Q: The site on flagellar protein FlgN, from Priestia, mixes greasy helical surfaces with acidic and basic side chains. How can a small binder cover the nonpolar parts while giving nearby charges suitable partners? The target and the starting 63-residue minibinder are these.

Target: MKEIVEAIQSLSSVYEVLAKNTNLIFNALKTKDYKTKDSLEEQLQELYALKERAEIYLIHLVKEKANSLNLDDRRIEAILDIYPNGEEKMLVQYELEKMLSKIQQFQFYLKRNIEFAKSFIEVKGKELEFMFEAVQREQYQMNGPMLLNEDL

Starting binder: MTRRERRRRLIRALARLTGVDEDDVSVMLYAAYQARPPDGDDFLFTPDGELNEERAAELEARA

A model of the two together, with the target as the first chain:
């Protein structure tokens, strides 16, 4: 369980930095400091890569632990349900709740930034808004089987 | 060419094609990409602490 705790802590730290970076982007947008915004946005891409690596590692550890416990369910929730009460279980639950708090903080800042930028786009005029919608359509096609889901 | 250079070239190209200021294009691209990141916008864990199985499957496919 110690390695799972450390993996949760590592992922939690990445979310904390993501939240801080996103909050700094908001300040840069408000002050029209577009050089700082661009620099922070580039850092954001590195942070997303780090998040992905930390997520893969945690998934791997949870699967190994579930296998060692002869569990078909490979979720951390399933491990916690059957794991003996004690310091190890409590520490995993504590670090998981702490990580969820950091995720919520990041999502709050991200949502705030996106709404600010959308309001900015609407004020700037139809040409910018049209571009935004076109880019969003292309992103949807790249990231999901939306047409496939409609066929099902 | 670096990711920064590619992004700046895209901004300049869109600004030239549309007549929109480069800084405005930059803010628009931020909003579009952050609402839908290139690798998806799903988190491995929901705010409620549940595993996002679709995201987990995506990550395993890349590993």
């Amino acid at each position: 369980m110690k390695e799972i705790v450390e993996a949760i802590q590592s992922l939690s730290s990445v979310y904390e930095v993501l939240a801080k970076n996103t909050n700094l982007i908001f300040n840069a947008l408000k002050t029209k400091d577009y050089k700082t915004k661009d620099s922070l946005e580039e850092q954001l891409q590195e942070l997303y890569a780090l998040k992905e690596r930390a997520e893969i590692y945690l998934i791997h550890l949870v699967k190994e632990k579930a296998n060692s416990l002869n569990l078909d369910d490979r979720r951390i929730e399933a491990i916690l349900d059957i794991y003996p009460n004690g310091e190890e279980k409590m520490l995993v639950q504590y670090e998981l709740e702490k990580m969820l708090s950091k995720i919520q903080q990041f999502q709050f800042y991200l949502k705030r930034n996106i709404e600010f930028a959308k309001s900015f786009i609407e004020v700037k005029g139809k040409e910018l808004e049209f571009m935004f919608e076109a880019v969003q359509r292309e992103q949807y096609q790249m990231n999901g089987p939306m047409l496939l889901n409609e066929d099902l | 060419m670096t990711r920064r250079e590619r992004r700046r070239r895209l901004i300049r190209a869109l600004a030239r094609l549309t007549g929109v200021d480069e800084d405005d294009v930059s803010v628009m691209l931020y909003a579009a990409y952050q609402a839908r990141p290139p690798d998806g916008d799903d988190f491995l864990f929901t705010p409620d602490g549940e595993l996002n199985e679709e995201r987990a499957a995506e990550l395993e496919a890349r590993a």

A: That is the question for each mutant of the binder, judged against the baseline, the best design so far. All structures and binding outcomes here are computed predictions, not experimental measurements.

Q: What happens with A31V in helix 2 and E60R in helix 3?

A: The pair is predicted to be damaging. In the baseline, A31 touches target F132, and E60 meets target I59 and forms a salt bridge with K63. The mutant has no reliable pose, so neither substitution can be singled out.

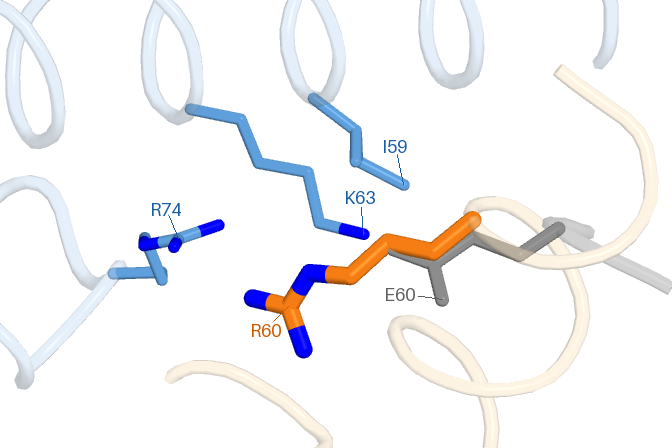
E60R, overlaid on the earlier pose near target I59, K63 and R74, with the old side chain gray, the new one orange and target residues blue. The close-ups each come from a single predicted structure, whose polar contacts are dashed; the discussion ignores those that don't recur across predictions.

Q: And E60R with P37H, in helix 2?

A: This combination is predicted to be advantageous and becomes the baseline. H37 rests against target Y48, where proline had no lasting contact. R60 keeps target I59 and trades the K63 salt bridge for a hydrogen bond to the R74 backbone. Either substitution could be responsible.

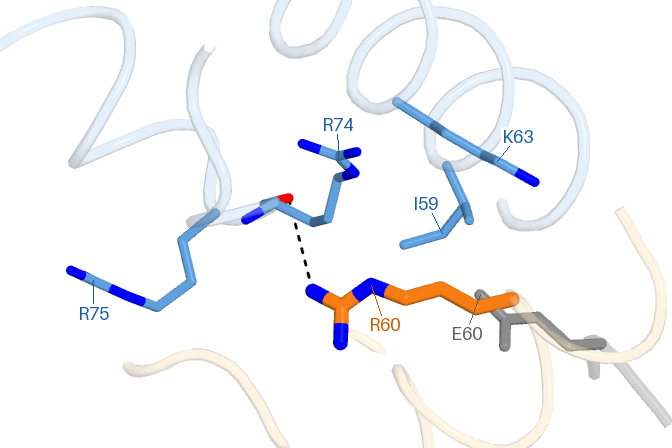
E60R beside target I59, K63, R74 and R75.

Q: What about P38V, also in helix 2?

A: It is predicted to be advantageous, and is carried forward. Like proline, valine touches target L110, K111 and I114 while its backbone hydrogen-bonds to Q107. These unchanged contacts do not explain the gain, though binder R3 and L17 find new partners elsewhere.

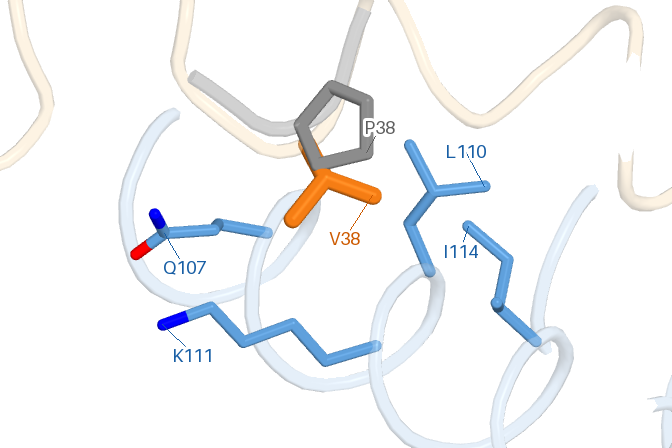
P38V with target Q107, L110, K111 and I114.

Q: How does A32P in helix 2 fare with F45I in the long loop?

A: The prediction is that they are damaging. P32 adds target V135 to its F132 contact, and I45 adds target I103 to M99. Despite those additions, proline may strain the helix, or isoleucine may fill the nonpolar patch less well than a ring.

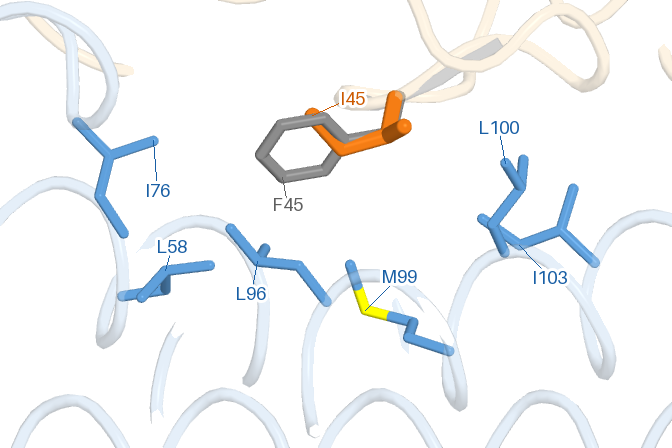
F45I among target L58, I76, M99 and I103.

Q: Next, T2A near the N-terminus and V38I?

A: Together they are predicted to be damaging. Binder position 2 has no persistent contact either way. I38 retains valine's packing partners but loses the backbone hydrogen bond to target Q107, perhaps because the extra bulk displaces it. T2A may also contribute.

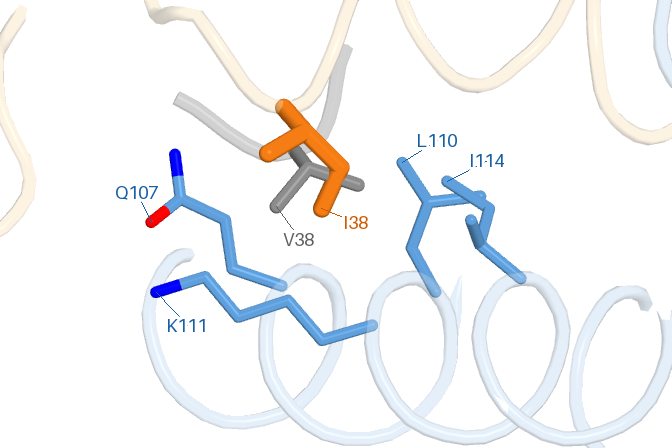
V38I against target Q107, L110, K111 and I114.

Q: What does R6N do in helix 1?

A: It is predicted to be tolerated, and the baseline stays. Arginine's salt bridge with target E150 disappears and asparagine finds no replacement, suggesting that this charge pair contributes little here.

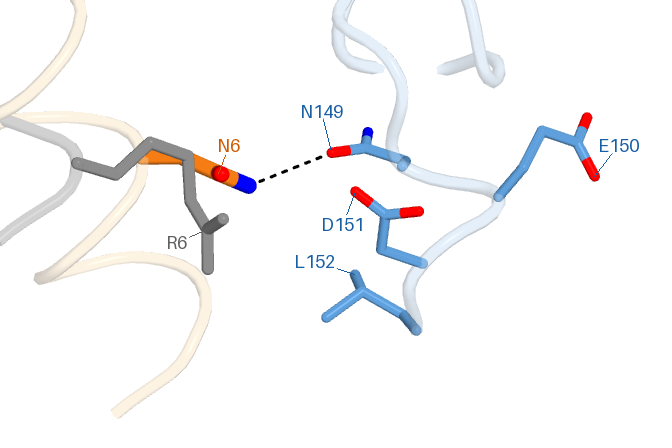
R6N near target N149, E150, D151 and L152.

Q: And D42N with L51S, both in the long loop?

A: These are predicted to be damaging. D42's backbone hydrogen bond to target K51 goes, as does L51's contact with target R75, and the pose shifts. Neither new residue holds on to the target, so either loss could loosen the loop.

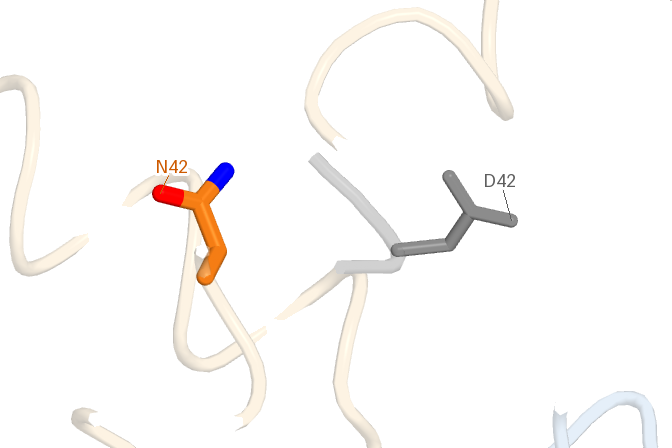
D42N, with the old binder overlaid on the new pose and no target residue near enough to draw.

Q: What about R55N in helix 3?

A: On its own, it is predicted to be damaging. Arginine bridges target E52 and E55, despite the positive K51 nearby. Short, neutral asparagine engages none of them, which suggests the salt bridges outweigh that repulsion.

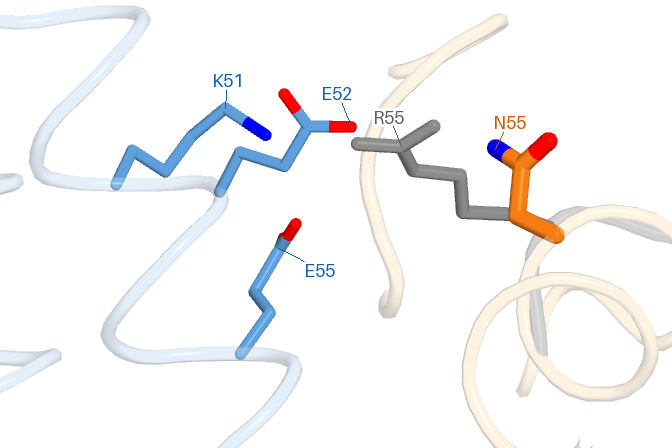
R55N facing target K51, E52 and E55.

Q: And R60V, further along that helix?

A: The exchange is predicted to be tolerated, though it is not adopted. Valine keeps the contact with target I59 and gives up R74, so the hydrogen bond to that backbone appears dispensable.

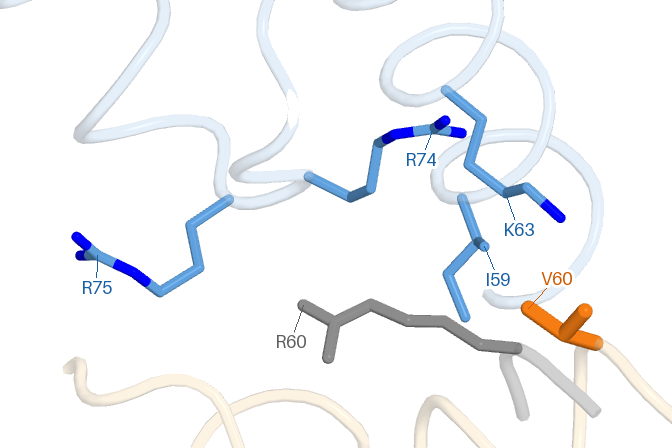
R60V near target I59, K63, R74 and R75.

Q: What comes of A31V with A32V in helix 2?

A: This mutant is predicted to be advantageous and takes over as baseline. A31 only grazes target I114 and A117, whereas V31 sits against A117 and K118. V32 keeps target F132. Slightly larger nonpolar groups plausibly fill spare room, although their separate effects are unknown.

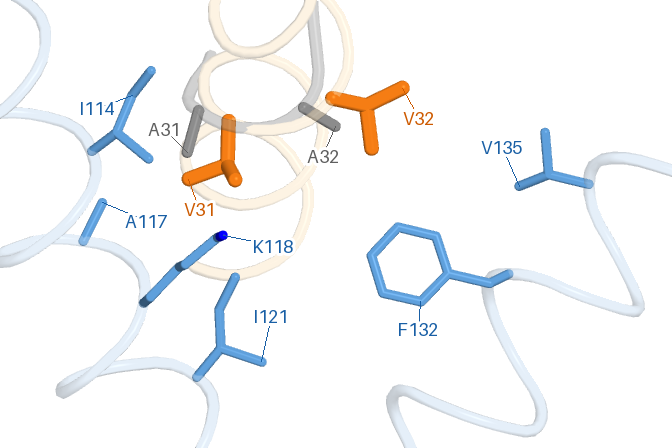
A31V and A32V among target A117, K118, F132 and V135.

Q: How about L14H in helix 1 and F43A in the long loop?

A: Both together are predicted to be tolerated, leaving the baseline in place. H14 keeps target M131 but loses V135. A43 hardly reaches the target, where phenylalanine lay against Y15, Y48, K51 and F106. New backbone hydrogen bonds from binder H37 and D39 to target Q107 replace V38's and may compensate, but the contacts give no clear explanation.

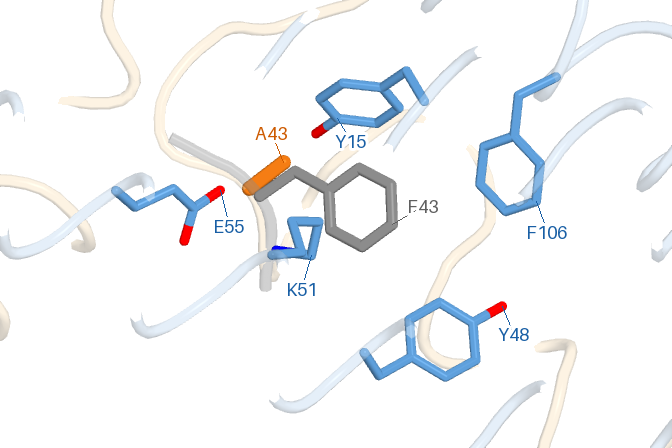
F43A with target Y15, Y48, K51 and F106.

Q: And Y30E in helix 2 with E53R in helix 3?

A: They are predicted to be severely damaging. Y30 lies against target I25 and E41 and hydrogen-bonds to N113. Glutamate retains only E41, putting acid beside acid. Meanwhile R53 brings positive charge near target R75, which E53 merely brushed. Lost aromatic packing and both repulsions could all contribute.

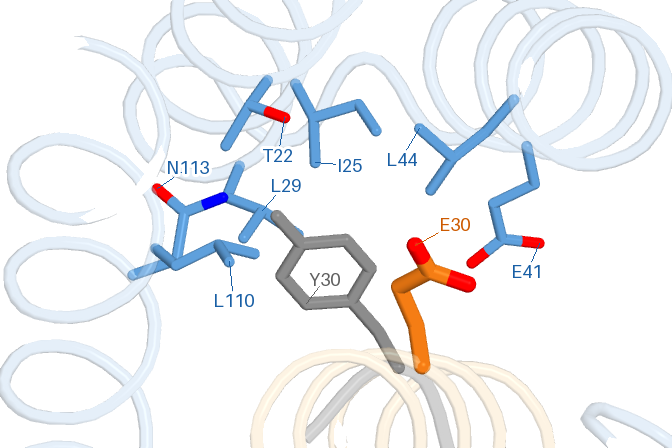
Y30E near target I25, E41 and N113.

Q: What of Q34E in helix 2 and A63Q at the C-terminus?

A: These are predicted to be tolerated, and are not kept. Glutamate, shaped much like glutamine, preserves the hydrogen bond to target Y48 and the packing with L110 and I114. Q63 gains a hydrogen bond to target H60, where alanine made only glancing contacts, without evident net benefit.

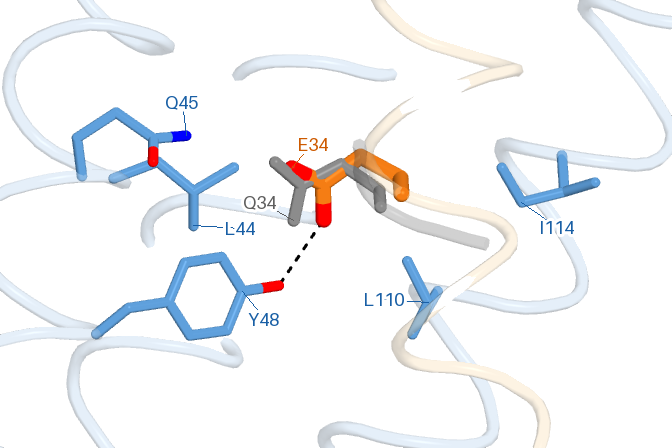
Q34E between target Y48, L110 and I114.

Q: What happens with L51Y in the long loop?

A: Tyrosine is predicted to be advantageous, giving a new baseline. Leucine touches target R75, while the ring spans both R75 and E77. A broad side chain with a polar tip probably suits this charged surface. Binder R6 and R7 also gain contacts with target L152.

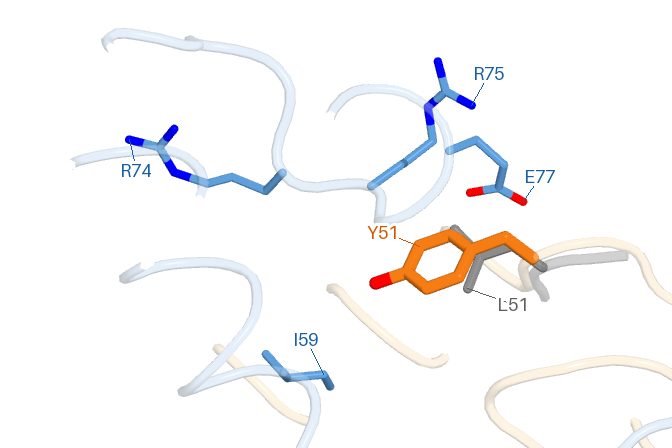
L51Y beside target R75 and E77.

Q: And Q34Y in helix 2 with E53Q in helix 3?

A: This pairing is predicted to be damaging. Binder Y34 touches target L44 and Y48, but loses glutamine's hydrogen bond to Y48 and its packing with L110 and I114. Q53 settles closer against target R75. The ring may fit poorly, though removing E53's charge could matter too.

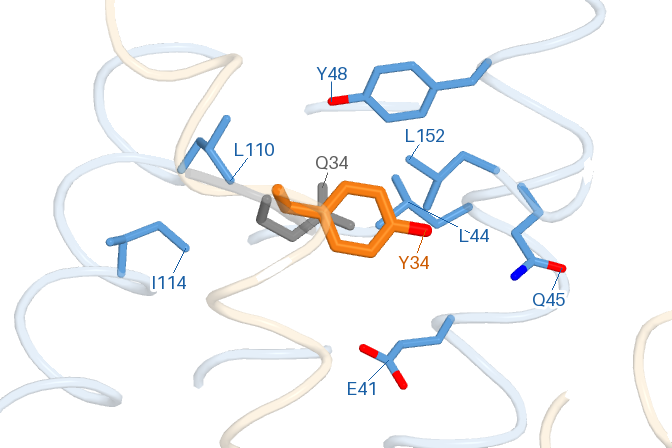
Q34Y among target L44, Y48, L110 and I114.

Q: What about P47Q in the long loop and L59K in helix 3?

A: The two are predicted to be heavily damaging. Q47 gains a hydrogen bond to target K111 but loses proline's contact with I103. L59 nestles among target E52, E55, I56 and I59, whereas K59 pairs with E55 and approaches the like-charged K51. The new polar bonds probably fail to repay the lost nonpolar packing.

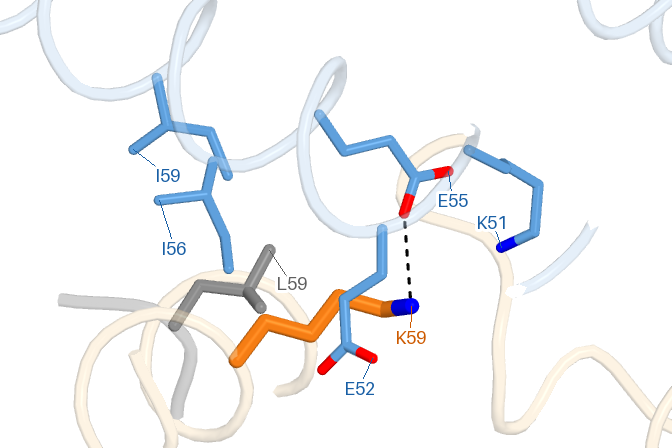
L59K near target K51, E55, I56 and I59.

Q: How does V27Y fare in helix 2?

A: This single substitution is predicted to be strongly damaging. Valine fits among target L29, Y34, A117, F120 and I121. Tyrosine loses A117 and I121 and reaches K37 instead, suggesting that the hydrophobic pocket cannot hold so large a ring.

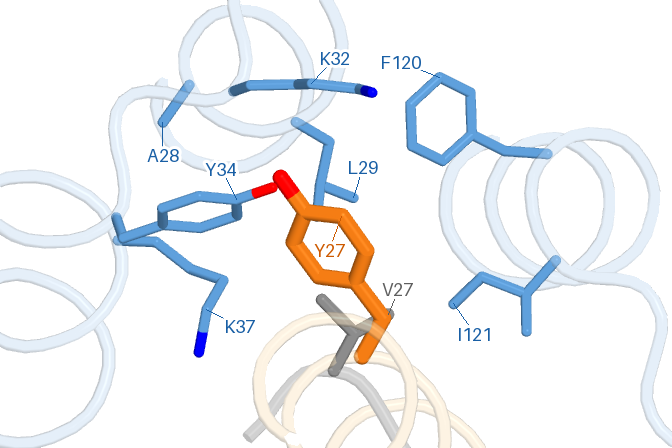
V27Y with target L29, Y34, K37, F120 and I121.

Q: And R6Y in helix 1 with R36A in helix 2?

A: They are predicted to be damaging. Y6 swaps target E150 and L152 for E138 and M142. A36 loses arginine's salt bridge with target D151 and its hydrogen bond to the N149 backbone. Since R6N is tolerated on an earlier baseline, R36A is the likelier cause, but it is not isolated.

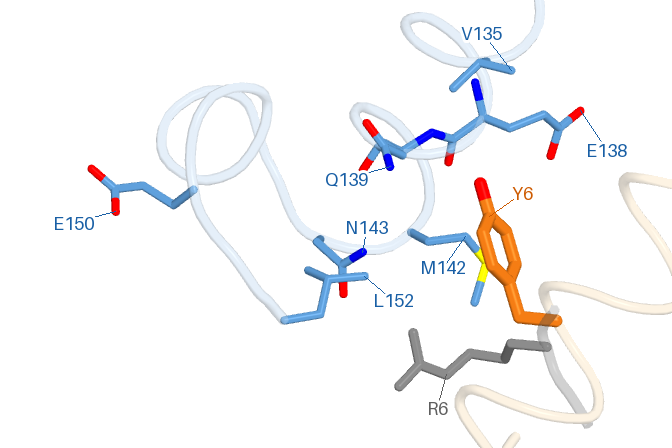
R6Y near target E138, M142, E150 and L152.

Q: Which design is best overall?

A: It is the baseline carrying A31V, A32V, P37H, P38V, L51Y and E60R. It is predicted to bind far better than the start, with a confidently modelled interface.

Final binder: MTRRERRRRLIRALARLTGVDEDDVSVMLYVVYQARHVDGDDFLFTPDGEYNEERAAELRARA

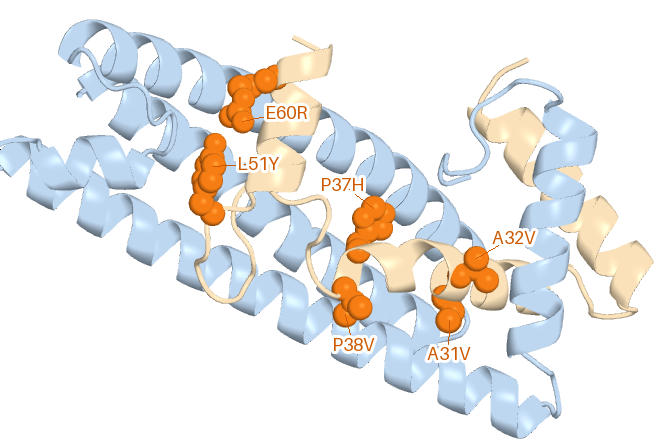
The final complex, with the target pale blue, the binder pale orange and side chains that differ from the start as orange spheres.

Q: What does this target want from a binder?

A: The predictions favor closely sized nonpolar side chains along binder helix 2: valine at 27 in the pocket around target L29 and F120, at 38 against target I114, and jointly at 31 and 32. Context matters, since A31V also appears in a damaging pair.

On evidence from paired substitutions, they favor Y30 by target I25 and N113, glutamine or glutamate at 34 and H37 by target Y48, R36 by target D151, and nonpolar F45, P47 and L59. Single substitutions support Y51 across target R75 and E77, and R55 against target E52 and E55. Binder positions 6, 14, 43, 60 and 63 accept some change.

The predictions argue against a large ring at 27 and against losing the arginine at 55. Less certainly, they disfavor proline at 32, extra bulk at 34 or 38, a charge replacing L59, and like charges facing target E41 or R75.